# Fitting an antibody to a PemK/MazF family toxin

How do you grip a surface that is charged, polar and greasy all at once? This site on a type II toxin-antitoxin system PemK/MazF family toxin from Betaproteobacteria mixes lysine, arginine and serine with leucine and proline. A binder has to cover nonpolar groups while compensating polar ones for the water it displaces.

Every structure and binding change here is computed rather than measured.

Target sequence: MYEAGSIVLIPFPFSDLSSSKRRPVLMLTTADARNDFIAMPLTSKPQPSPSLALTAGPLPEGGHLPLASWIKTDTAFSLSTTQVIKTLGRISEENRIYCVQQFCRYLRQGR

Starting antibody Fv: VH: QVQLQESGPGLVKPSETLSLTCSISGVPVSGDIWSWIRQSPGKGLEWIGYIEHGGKTIYNPSLKSRLTISVDTSKNQFSLKITSVTAADTAVYYCASWVALDYPVLLYWGQGTPVTVSS VL: EIVLTQSPATLSVSPGGRASLSCRASQSVKDDLSWYQQKPGQAPRLVIYGASERYTDISPRFSGSRSGTDFNLTISRMQSGDFAVYFCQQGYNGLFTFGQGTKLEIK

In silico complex, binder last:
Amino acid sequence: MYEAGSIVLIPFPFSDLSSSKRRPVLMLTTADARNDFIAMPLTSKPQPSPSLALTAGPLPEGGHLPLASWIKTDTAFSLSTTQVIKTLGRISEENRIYCVQQFCRYLRQGR
Amino acid sequence: QVQLQESGPGLVKPSETLSLTCSISGVPVSGDIWSWIRQSPGKGLEWIGYIEHGGKTIYNPSLKSRLTISVDTSKNQFSLKITSVTAADTAVYYCASWVALDYPVLLYWGQGTPVTVSS
Amino acid sequence: EIVLTQSPATLSVSPGGRASLSCRASQSVKDDLSWYQQKPGQAPRLVIYGASERYTDISPRFSGSRSGTDFNLTISRMQSGDFAVYFCQQGYNGLFTFGQGTKLEIK
């Protein structure tokens, strides 16, 4: 079972299961009845706002982040659990809500 | 802490199969992506290949026809086989954890094991 | 195949000095260029990834940069532990290649 706030690894481009590239994403939601969830991408390159920085090392709700990363809180998309390669760990509920709030603020600005 | 250790015979005869094992501790072997690299005085560092969750392998095209990388979950190990070896396969062999983020890097390395191909 | 050419092959630097090592890619690898340090009898150790990002606990004396396909590693205020061989590595297309190395030795 994949929980909201999990950081999971997906193929990239995420529609190409034969790709050798992989990207971490944050699950904003758990999977629905069709195994779909809403996600935000992570990158290991420092990002300006809107973003959330995550330090390398243990994650608050379990797991481990191997490199310092940034969640891009201006981007969200739908994925299926069938695309998930592995789970890296899980962020705090407070940080998940922060990411949702930053995305909503971004959308309200309309650009 | 993730730790990797190579093991296998240090001497292999030409035309035979080189076979190495990497023992993993700190994480399940099925939970990560694992790579083999070798280093020789003539060629420096050369990436051999990696195996990812689900068993998919990606090999260096120059070596692909002779390579097998596989996982043994019961022993928490992954392995390398190179068939039809020659003196050119003499090297120190490393196993490493391949971190498949947006910048792919080799983060955790074993100590390396020297292999000599000689009659 | 993406070829990484390192220069110089050997660089002699006095303790406390500054070293600049070059790595040139044969084609664009964007920022997918990493630097590794290797001391005798040891495995390589990650120093810089993403062209310019220091790995955890790497001293700010280490600095990486990119200009197009040219990459540099700079080490300031050289300490005894910094004298080693340095390799660049790309993984842009999912097929790793390494530079041939630059040996950094005491002048």

Numbering runs sequentially along each chain. Each variant is compared with the parent, the best design so far.

## 1. What does heavy-chain V99G do?

Result: Predicted binding is weaker. Neither the starting design nor this variant can be placed reliably on the target, so contacts offer no explanation. Replacing a branched valine with glycine may make CDR-H3 too flexible.

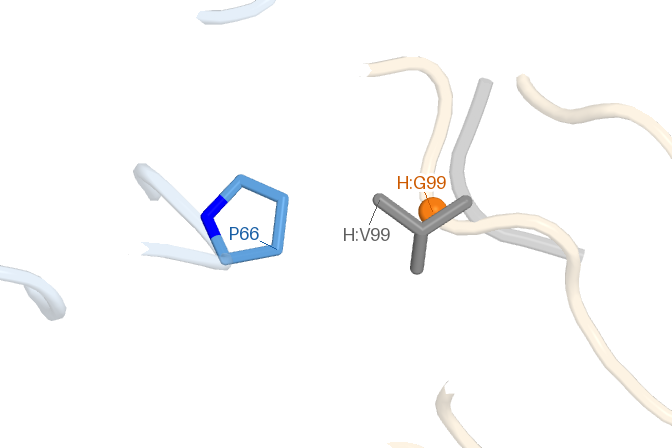
Heavy-chain V99G near target Pro66, with the old side chain gray, the new one orange and the target blue. Each close-up shows one of several predicted models, with close polar atoms joined by dashes; only those that persist from model to model count as bonds in the text.

## 2. What about light-chain E53Q?

Result: Predicted binding is stronger, and this variant becomes the parent. The antibody now settles into a credible pose, with Gln53 of CDR-L2 resting against target Pro46. Glutamine keeps glutamate's length without its charge, which probably makes it easier to bury beside a nonpolar ring.

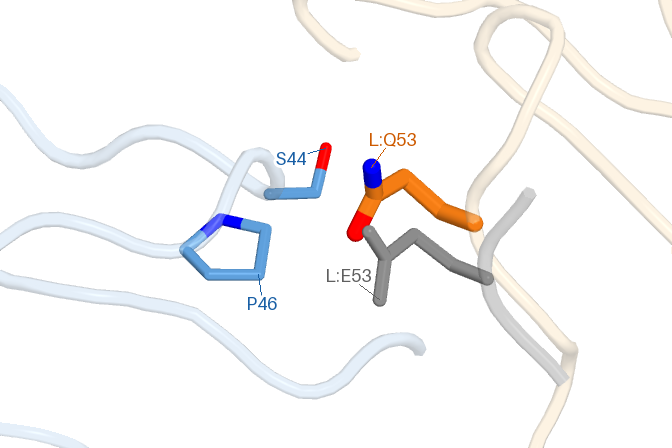
Light-chain E53Q with target Ser44 and Pro46.

## 3. How do heavy-chain G31W and L107F fare together?

Result: The pair makes predicted binding much weaker. In the parent, the backbone of Gly31 in CDR-H1 hydrogen-bonds to target Lys86, and Leu107 in CDR-H3 lies against target Pro66. The variant has no dependable pose. Either aromatic ring could crowd the interface.

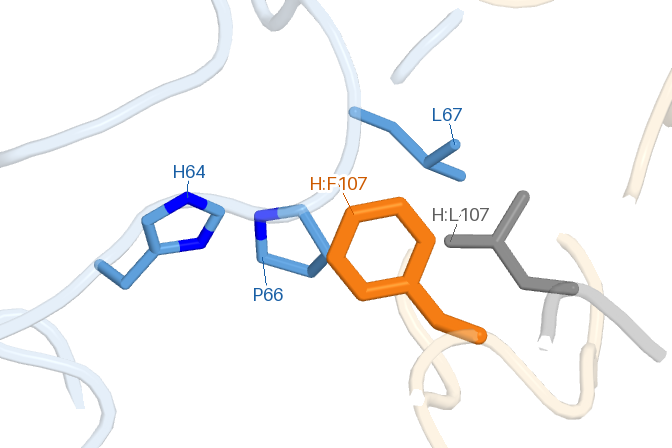
Heavy-chain L107F with target His64, Pro66 and Leu67.

## 4. What does heavy-chain L107F do alone?

Result: Predicted binding is much weaker. This edit is enough to unsettle the pose, leaving the effect of G31W unknown. Leucine's branched tip seems to fit target Pro66 in a way that a larger, flat ring cannot.

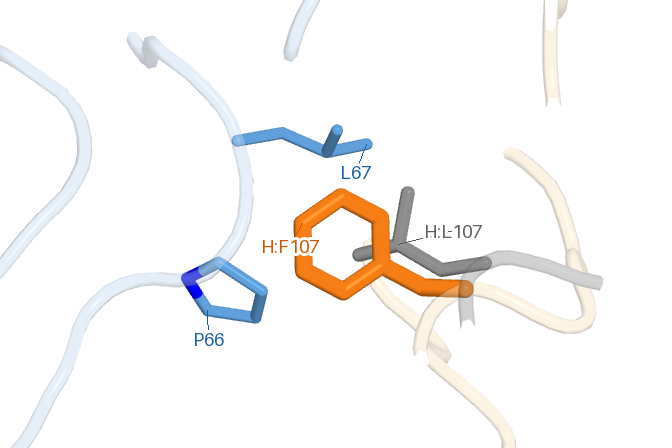
Heavy-chain L107F beside target Pro66 and Leu67.

## 5. What about heavy-chain L107W with light-chain G94H?

Result: This variant has far weaker predicted binding, and its placement is uncertain. Tryptophan puts a still larger ring where leucine met target Pro66, consistent with a size limit. However, Gly94 in CDR-L3 only grazes target Ser20 in the parent, and adding a histidine there could also interfere.

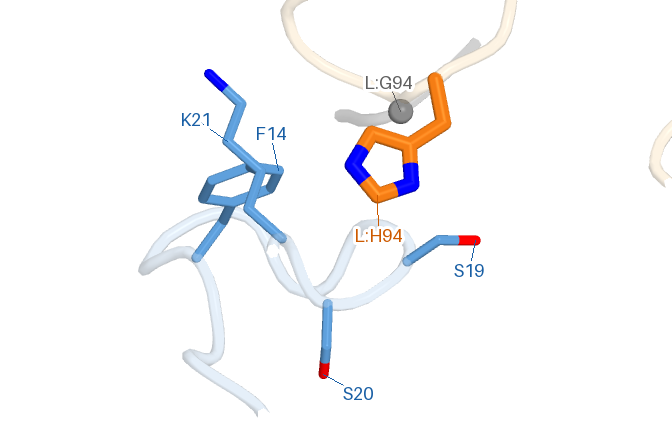
Light-chain G94H with target Phe14, Ser19, Ser20 and Lys21.

## 6. What happens with heavy-chain D32W and H53I?

Result: Predicted binding becomes much weaker. In the parent, Asp32 of CDR-H1 brushes target Lys86, while His53 of CDR-H2 sits against target Ile85 and Lys86. No reliable pose remains. Two hydrophobic replacements may suit the lysine's surroundings poorly, though their effects cannot be separated.

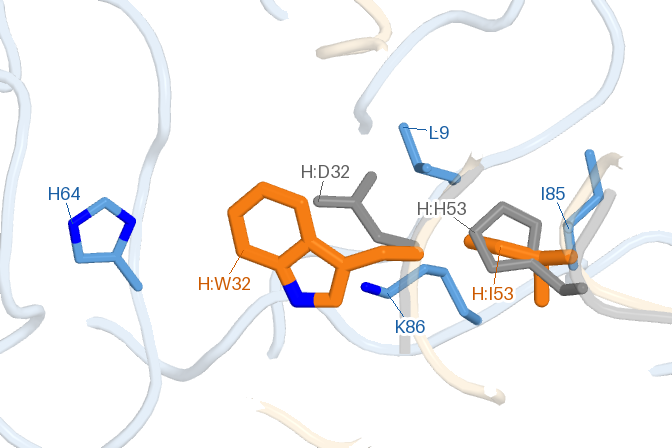
Heavy-chain H53I and D32W laid onto the parent's pose, with target Leu9, His64, Ile85 and Lys86.

## 7. What does heavy-chain G54R do?

Result: Predicted binding is about the same, so the parent stays. Neither glycine nor arginine at this CDR-H2 position keeps a steady hold on the target, suggesting that the new side chain faces solvent. The backbone hydrogen bond from heavy-chain Gly31 to target Lys86 disappears at no evident net cost.

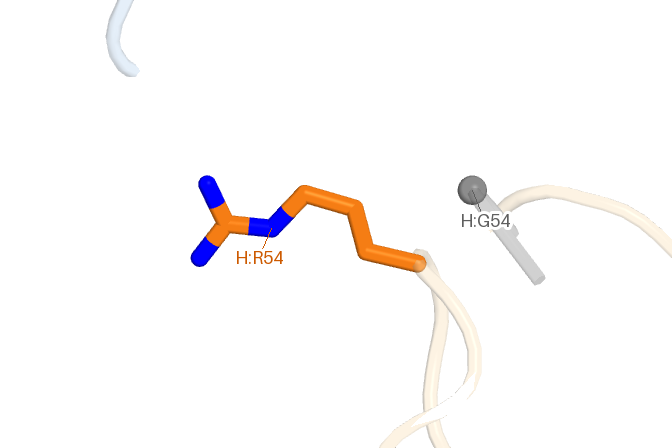
Heavy-chain G54R, with no target residue close enough to draw.

## 8. How does heavy-chain K56R fare?

Result: There is little change in predicted binding, and the edit is set aside. Lys56 in CDR-H2 skims target Ser18, and arginine skims target Ser19 instead. Keeping the charge while trading one marginal contact for another appears to achieve little.

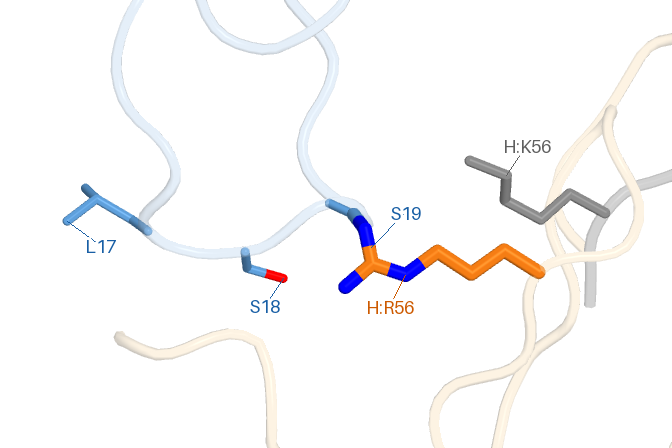
Heavy-chain K56R with target Leu17, Ser18 and Ser19.

## 9. What about light-chain Y55F and Y92F?

Result: Predicted binding is weaker. In the parent, Tyr55 of CDR-L2 leans on target Leu67, while Tyr92 of CDR-L3 has no lasting target contact. Each edit removes only a hydroxyl, yet the pose becomes uncertain. One of those hydroxyls may support a loop's shape, but the contacts do not say which.

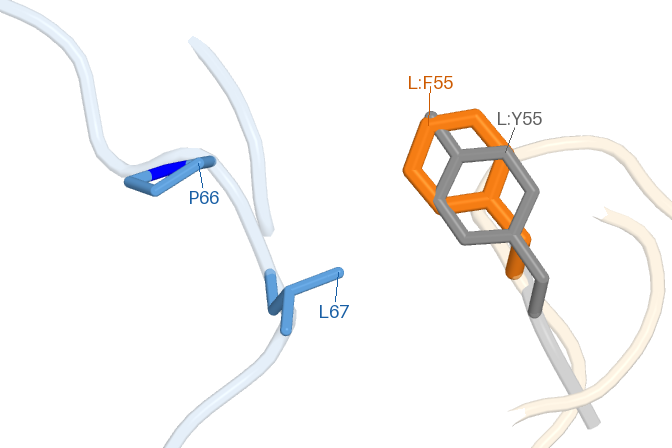
Light-chain Y55F with target Pro66 and Leu67.

## 10. What happens with heavy-chain H53D and K56R?

Result: Predicted binding is stronger, and both CDR-H2 edits carry forward. Position 53 trades histidine's packing against target Ile85 and Lys86 for a salt bridge to target Arg22. Arg56 hydrogen-bonds to target Ser19, replacing lysine's light touch on Ser18. Elsewhere, heavy-chain Gly31 loses its bond to target Lys86, and heavy-chain Ala100 its packing against target Arg22.

Because K56R alone made little difference, the new charge pair probably drives the gain, perhaps with help from Arg56.

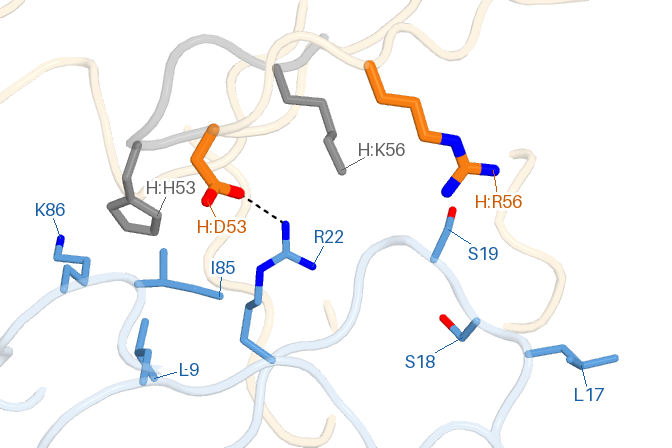
Heavy-chain H53D and K56R with target residues including Ser18, Ser19, Arg22, Ile85 and Lys86.

## 11. What does heavy-chain D102M do?

Result: Binding is predicted to be far weaker. Asp102 in CDR-H3 nestles against target Thr43 and hydrogen-bonds to it and to the backbone of target Ser44, while its own backbone bonds to target Lys21. Methionine lacks the oxygens that accept the side-chain bonds, which likely explains why no trustworthy pose survives.

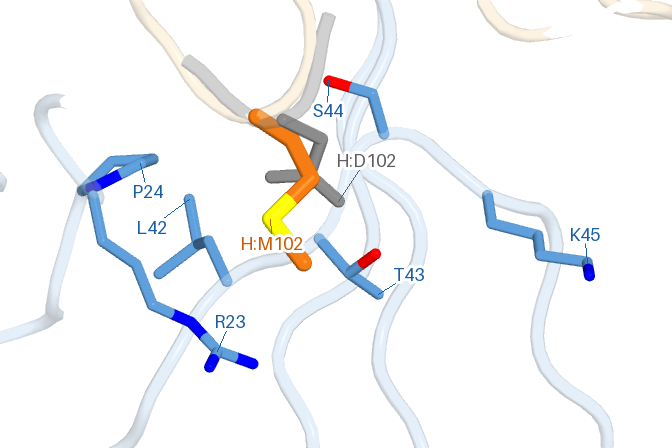
Heavy-chain D102M with target residues including Leu42, Thr43, Ser44 and Lys45.

## 12. How does heavy-chain E52D fare?

Result: Predicted binding is essentially unchanged, and Glu52 stays. This CDR-H2 glutamate makes only glancing contact with target Ser19, Ser20 and Arg22. The shorter aspartate hydrogen-bonds to Ser20 and forms a salt bridge with Arg22. Those contacts look better, but the cost of shedding water may offset them.

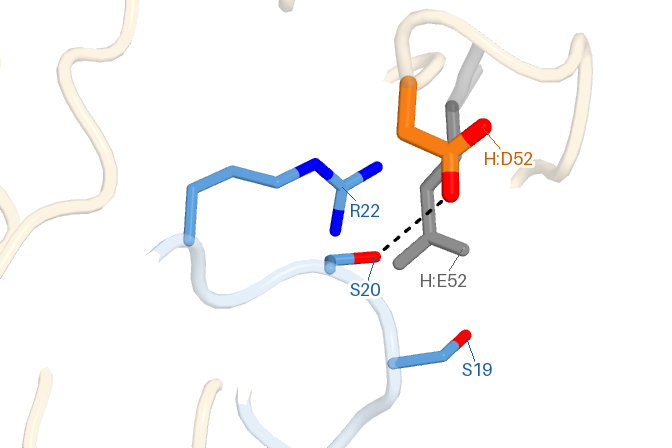
Heavy-chain E52D with target Ser19, Ser20 and Arg22.

## 13. What about heavy-chain D53Q with A100I?

Result: Much weaker predicted binding follows, with no clear pose. Both parent residues engage target Arg22: Asp53 through its salt bridge, and Ala100 of CDR-H3 through a backbone-to-backbone hydrogen bond. Ala100 also fits against target Lys21. Glutamine removes the charge, and isoleucine may push the backbones apart, so either could be responsible.

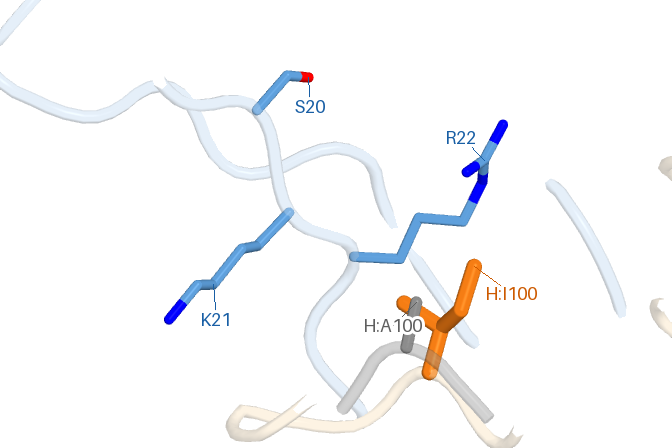
Heavy-chain A100I with target Ser20, Lys21 and Arg22.

## 14. What does light-chain Y49M do?

Result: Predicted binding is far weaker. Although Tyr49 is a framework residue, it presses against target Leu67, and with methionine the antibody cannot be positioned reliably. The leucine may need a broad, rigid ring to rest on, which a flexible hydrophobic chain does not supply.

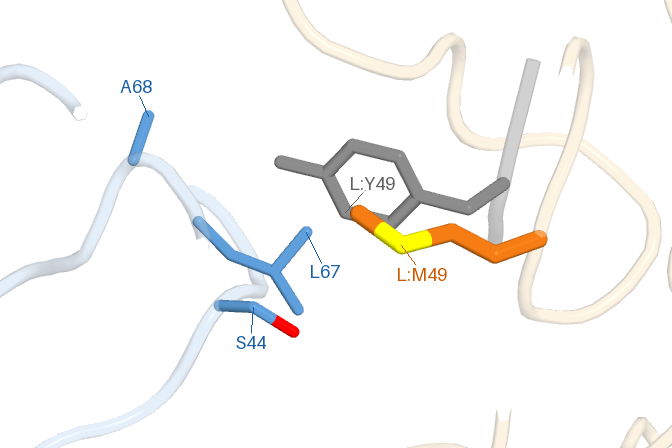
Light-chain Y49M with target Ser44, Leu67 and Ala68.

## 15. How does light-chain D31E fare?

Result: Predicted binding holds about level, and the parent stays. Asp31 in CDR-L1 forms a salt bridge with target Lys45, whereas the longer glutamate only grazes it. Meanwhile, heavy-chain Tyr103 gains packing against target Ser44, possibly balancing the loss.

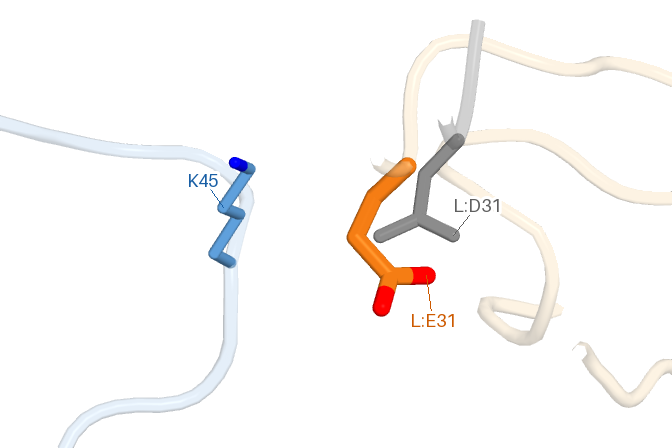
Light-chain D31E with target Lys45.

## 16. What does heavy-chain G54R do in the current parent?

Result: This time predicted binding is stronger, and the edit is kept. Where glycine had no steady contact, Arg54 hydrogen-bonds to the backbone of target Ser19, despite approaching the like charge of target Arg22. Heavy-chain Glu52 gains a salt bridge to that arginine. Target Ser20 gains a hydrogen bond from heavy-chain Arg56 but loses its packing with heavy-chain Ile33.

Since variant 7, the same loop has acquired Asp53 and Arg56. These neighbours plausibly reposition the new arginine, with the aspartate tempering its charge. An edit's value can depend on its surroundings.

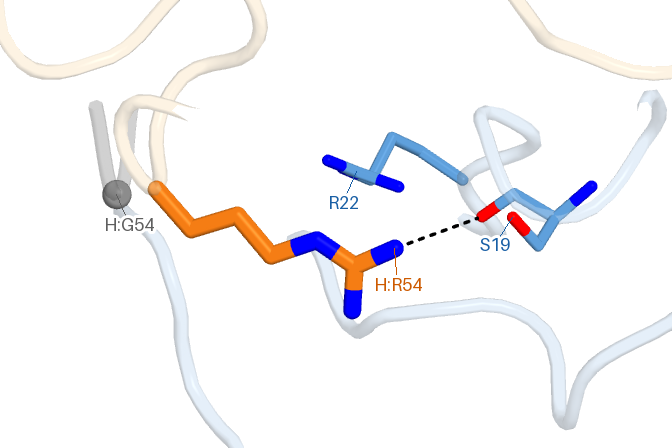
Heavy-chain G54R with target Ser19 and Arg22.

## 17. What about heavy-chain G31Q?

Result: The edit leaves predicted binding weaker. Gly31 in CDR-H1 lightly touches target Ile85 and Lys86. Glutamine keeps only the faint Lys86 contact, and heavy-chain Ile33 stops packing against target Arg22. The added side chain may shift the loop while offering nothing in return.

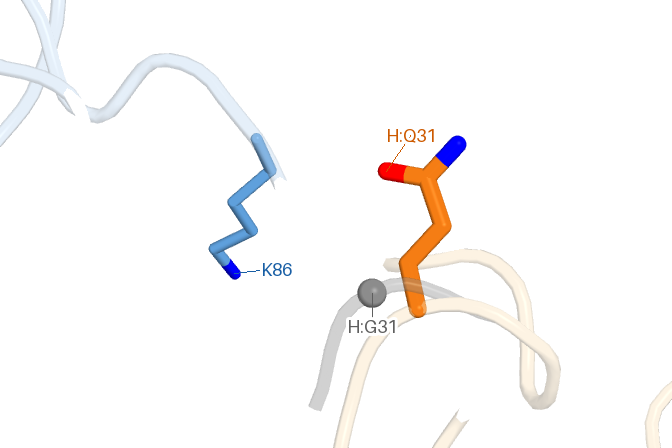
Heavy-chain G31Q with target Lys86.

## 18. How does heavy-chain L101W fare?

Result: Predicted binding is stronger, and the edit is kept. Leu101 in CDR-H3 contacts target Pro24 and Leu67. Tryptophan retains these and extends to target Leu9, Arg22, Leu65, Pro66 and Leu88. Its broad indole ring appears to fill a largely hydrophobic patch that leucine only partly covered.

The gain comes even though heavy-chain Trp98 loses its packing against target Ser20. Heavy-chain Arg54 also gives up its bond to target Ser19, along with its close approach to target Arg22.

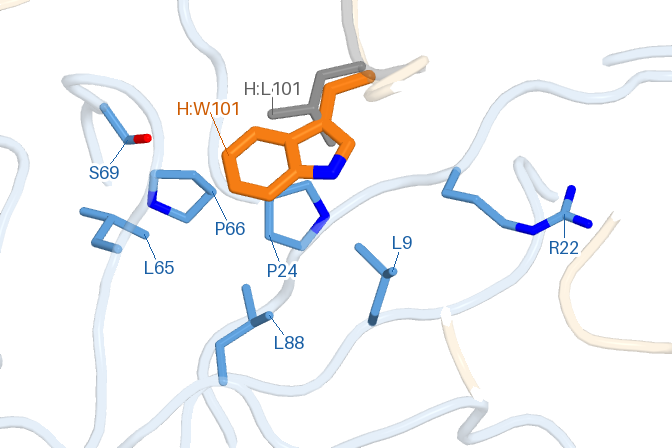
Heavy-chain L101W with target Leu9, Arg22, Pro24, Leu65, Pro66, Ser69 and Leu88.

## What does this target want from a binder?

Variant 18 is the best design overall, with a confidently modelled interface and far stronger predicted binding than the start. It carries light-chain E53Q and heavy-chain H53D, G54R, K56R and L101W.

Final sequence: VH: QVQLQESGPGLVKPSETLSLTCSISGVPVSGDIWSWIRQSPGKGLEWIGYIEDRGRTIYNPSLKSRLTISVDTSKNQFSLKITSVTAADTAVYYCASWVAWDYPVLLYWGQGTPVTVSS VL: EIVLTQSPATLSVSPGGRASLSCRASQSVKDDLSWYQQKPGQAPRLVIYGASQRYTDISPRFSGSRSGTDFNLTISRMQSGDFAVYFCQQGYNGLFTFGQGTKLEIK

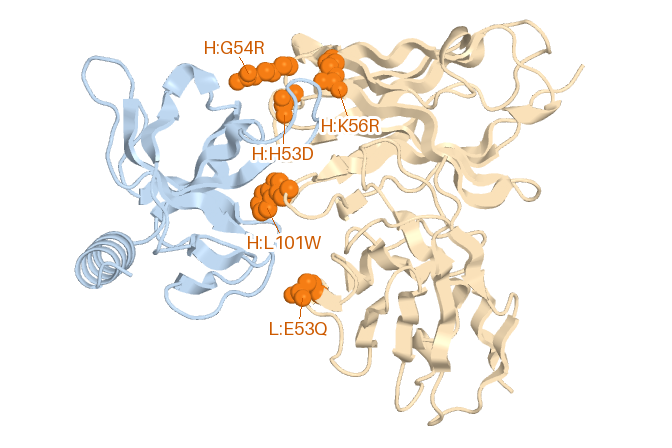
The final complex, with the target pale blue, the binder pale orange and side chains that differ from the start as orange spheres.

On the nonpolar surface, the predictions favor side chains matched to the local shape. That means a large aromatic at heavy-chain 101, but leucine at heavy-chain 107 against target Pro66. Light-chain Tyr49 and Tyr55 present rings to target Leu67, and neutral light-chain Gln53 suits target Pro46.

Around the target's positive charges, they favor acids. In the final model, heavy-chain Glu52 and Asp53 pair with target Arg22, heavy-chain Asp32 with target Lys86, and light-chain Asp32, which was never varied, with target Lys21. Heavy-chain Asp102 supplies hydrogen-bond acceptors for target Thr43 and Ser44, while heavy-chain Tyr50 and Arg56 bond to the target's serine-rich loop. Heavy-chain Arg54 helps only after its loop has been edited.

The predictions argue against aromatic rings at heavy-chain 107, glycine at heavy-chain 99, and methionine in place of heavy-chain Asp102 or light-chain Tyr49. They also favor keeping heavy-chain Gly31 small and, less certainly, heavy-chain Ala100, whose backbone meets the target's.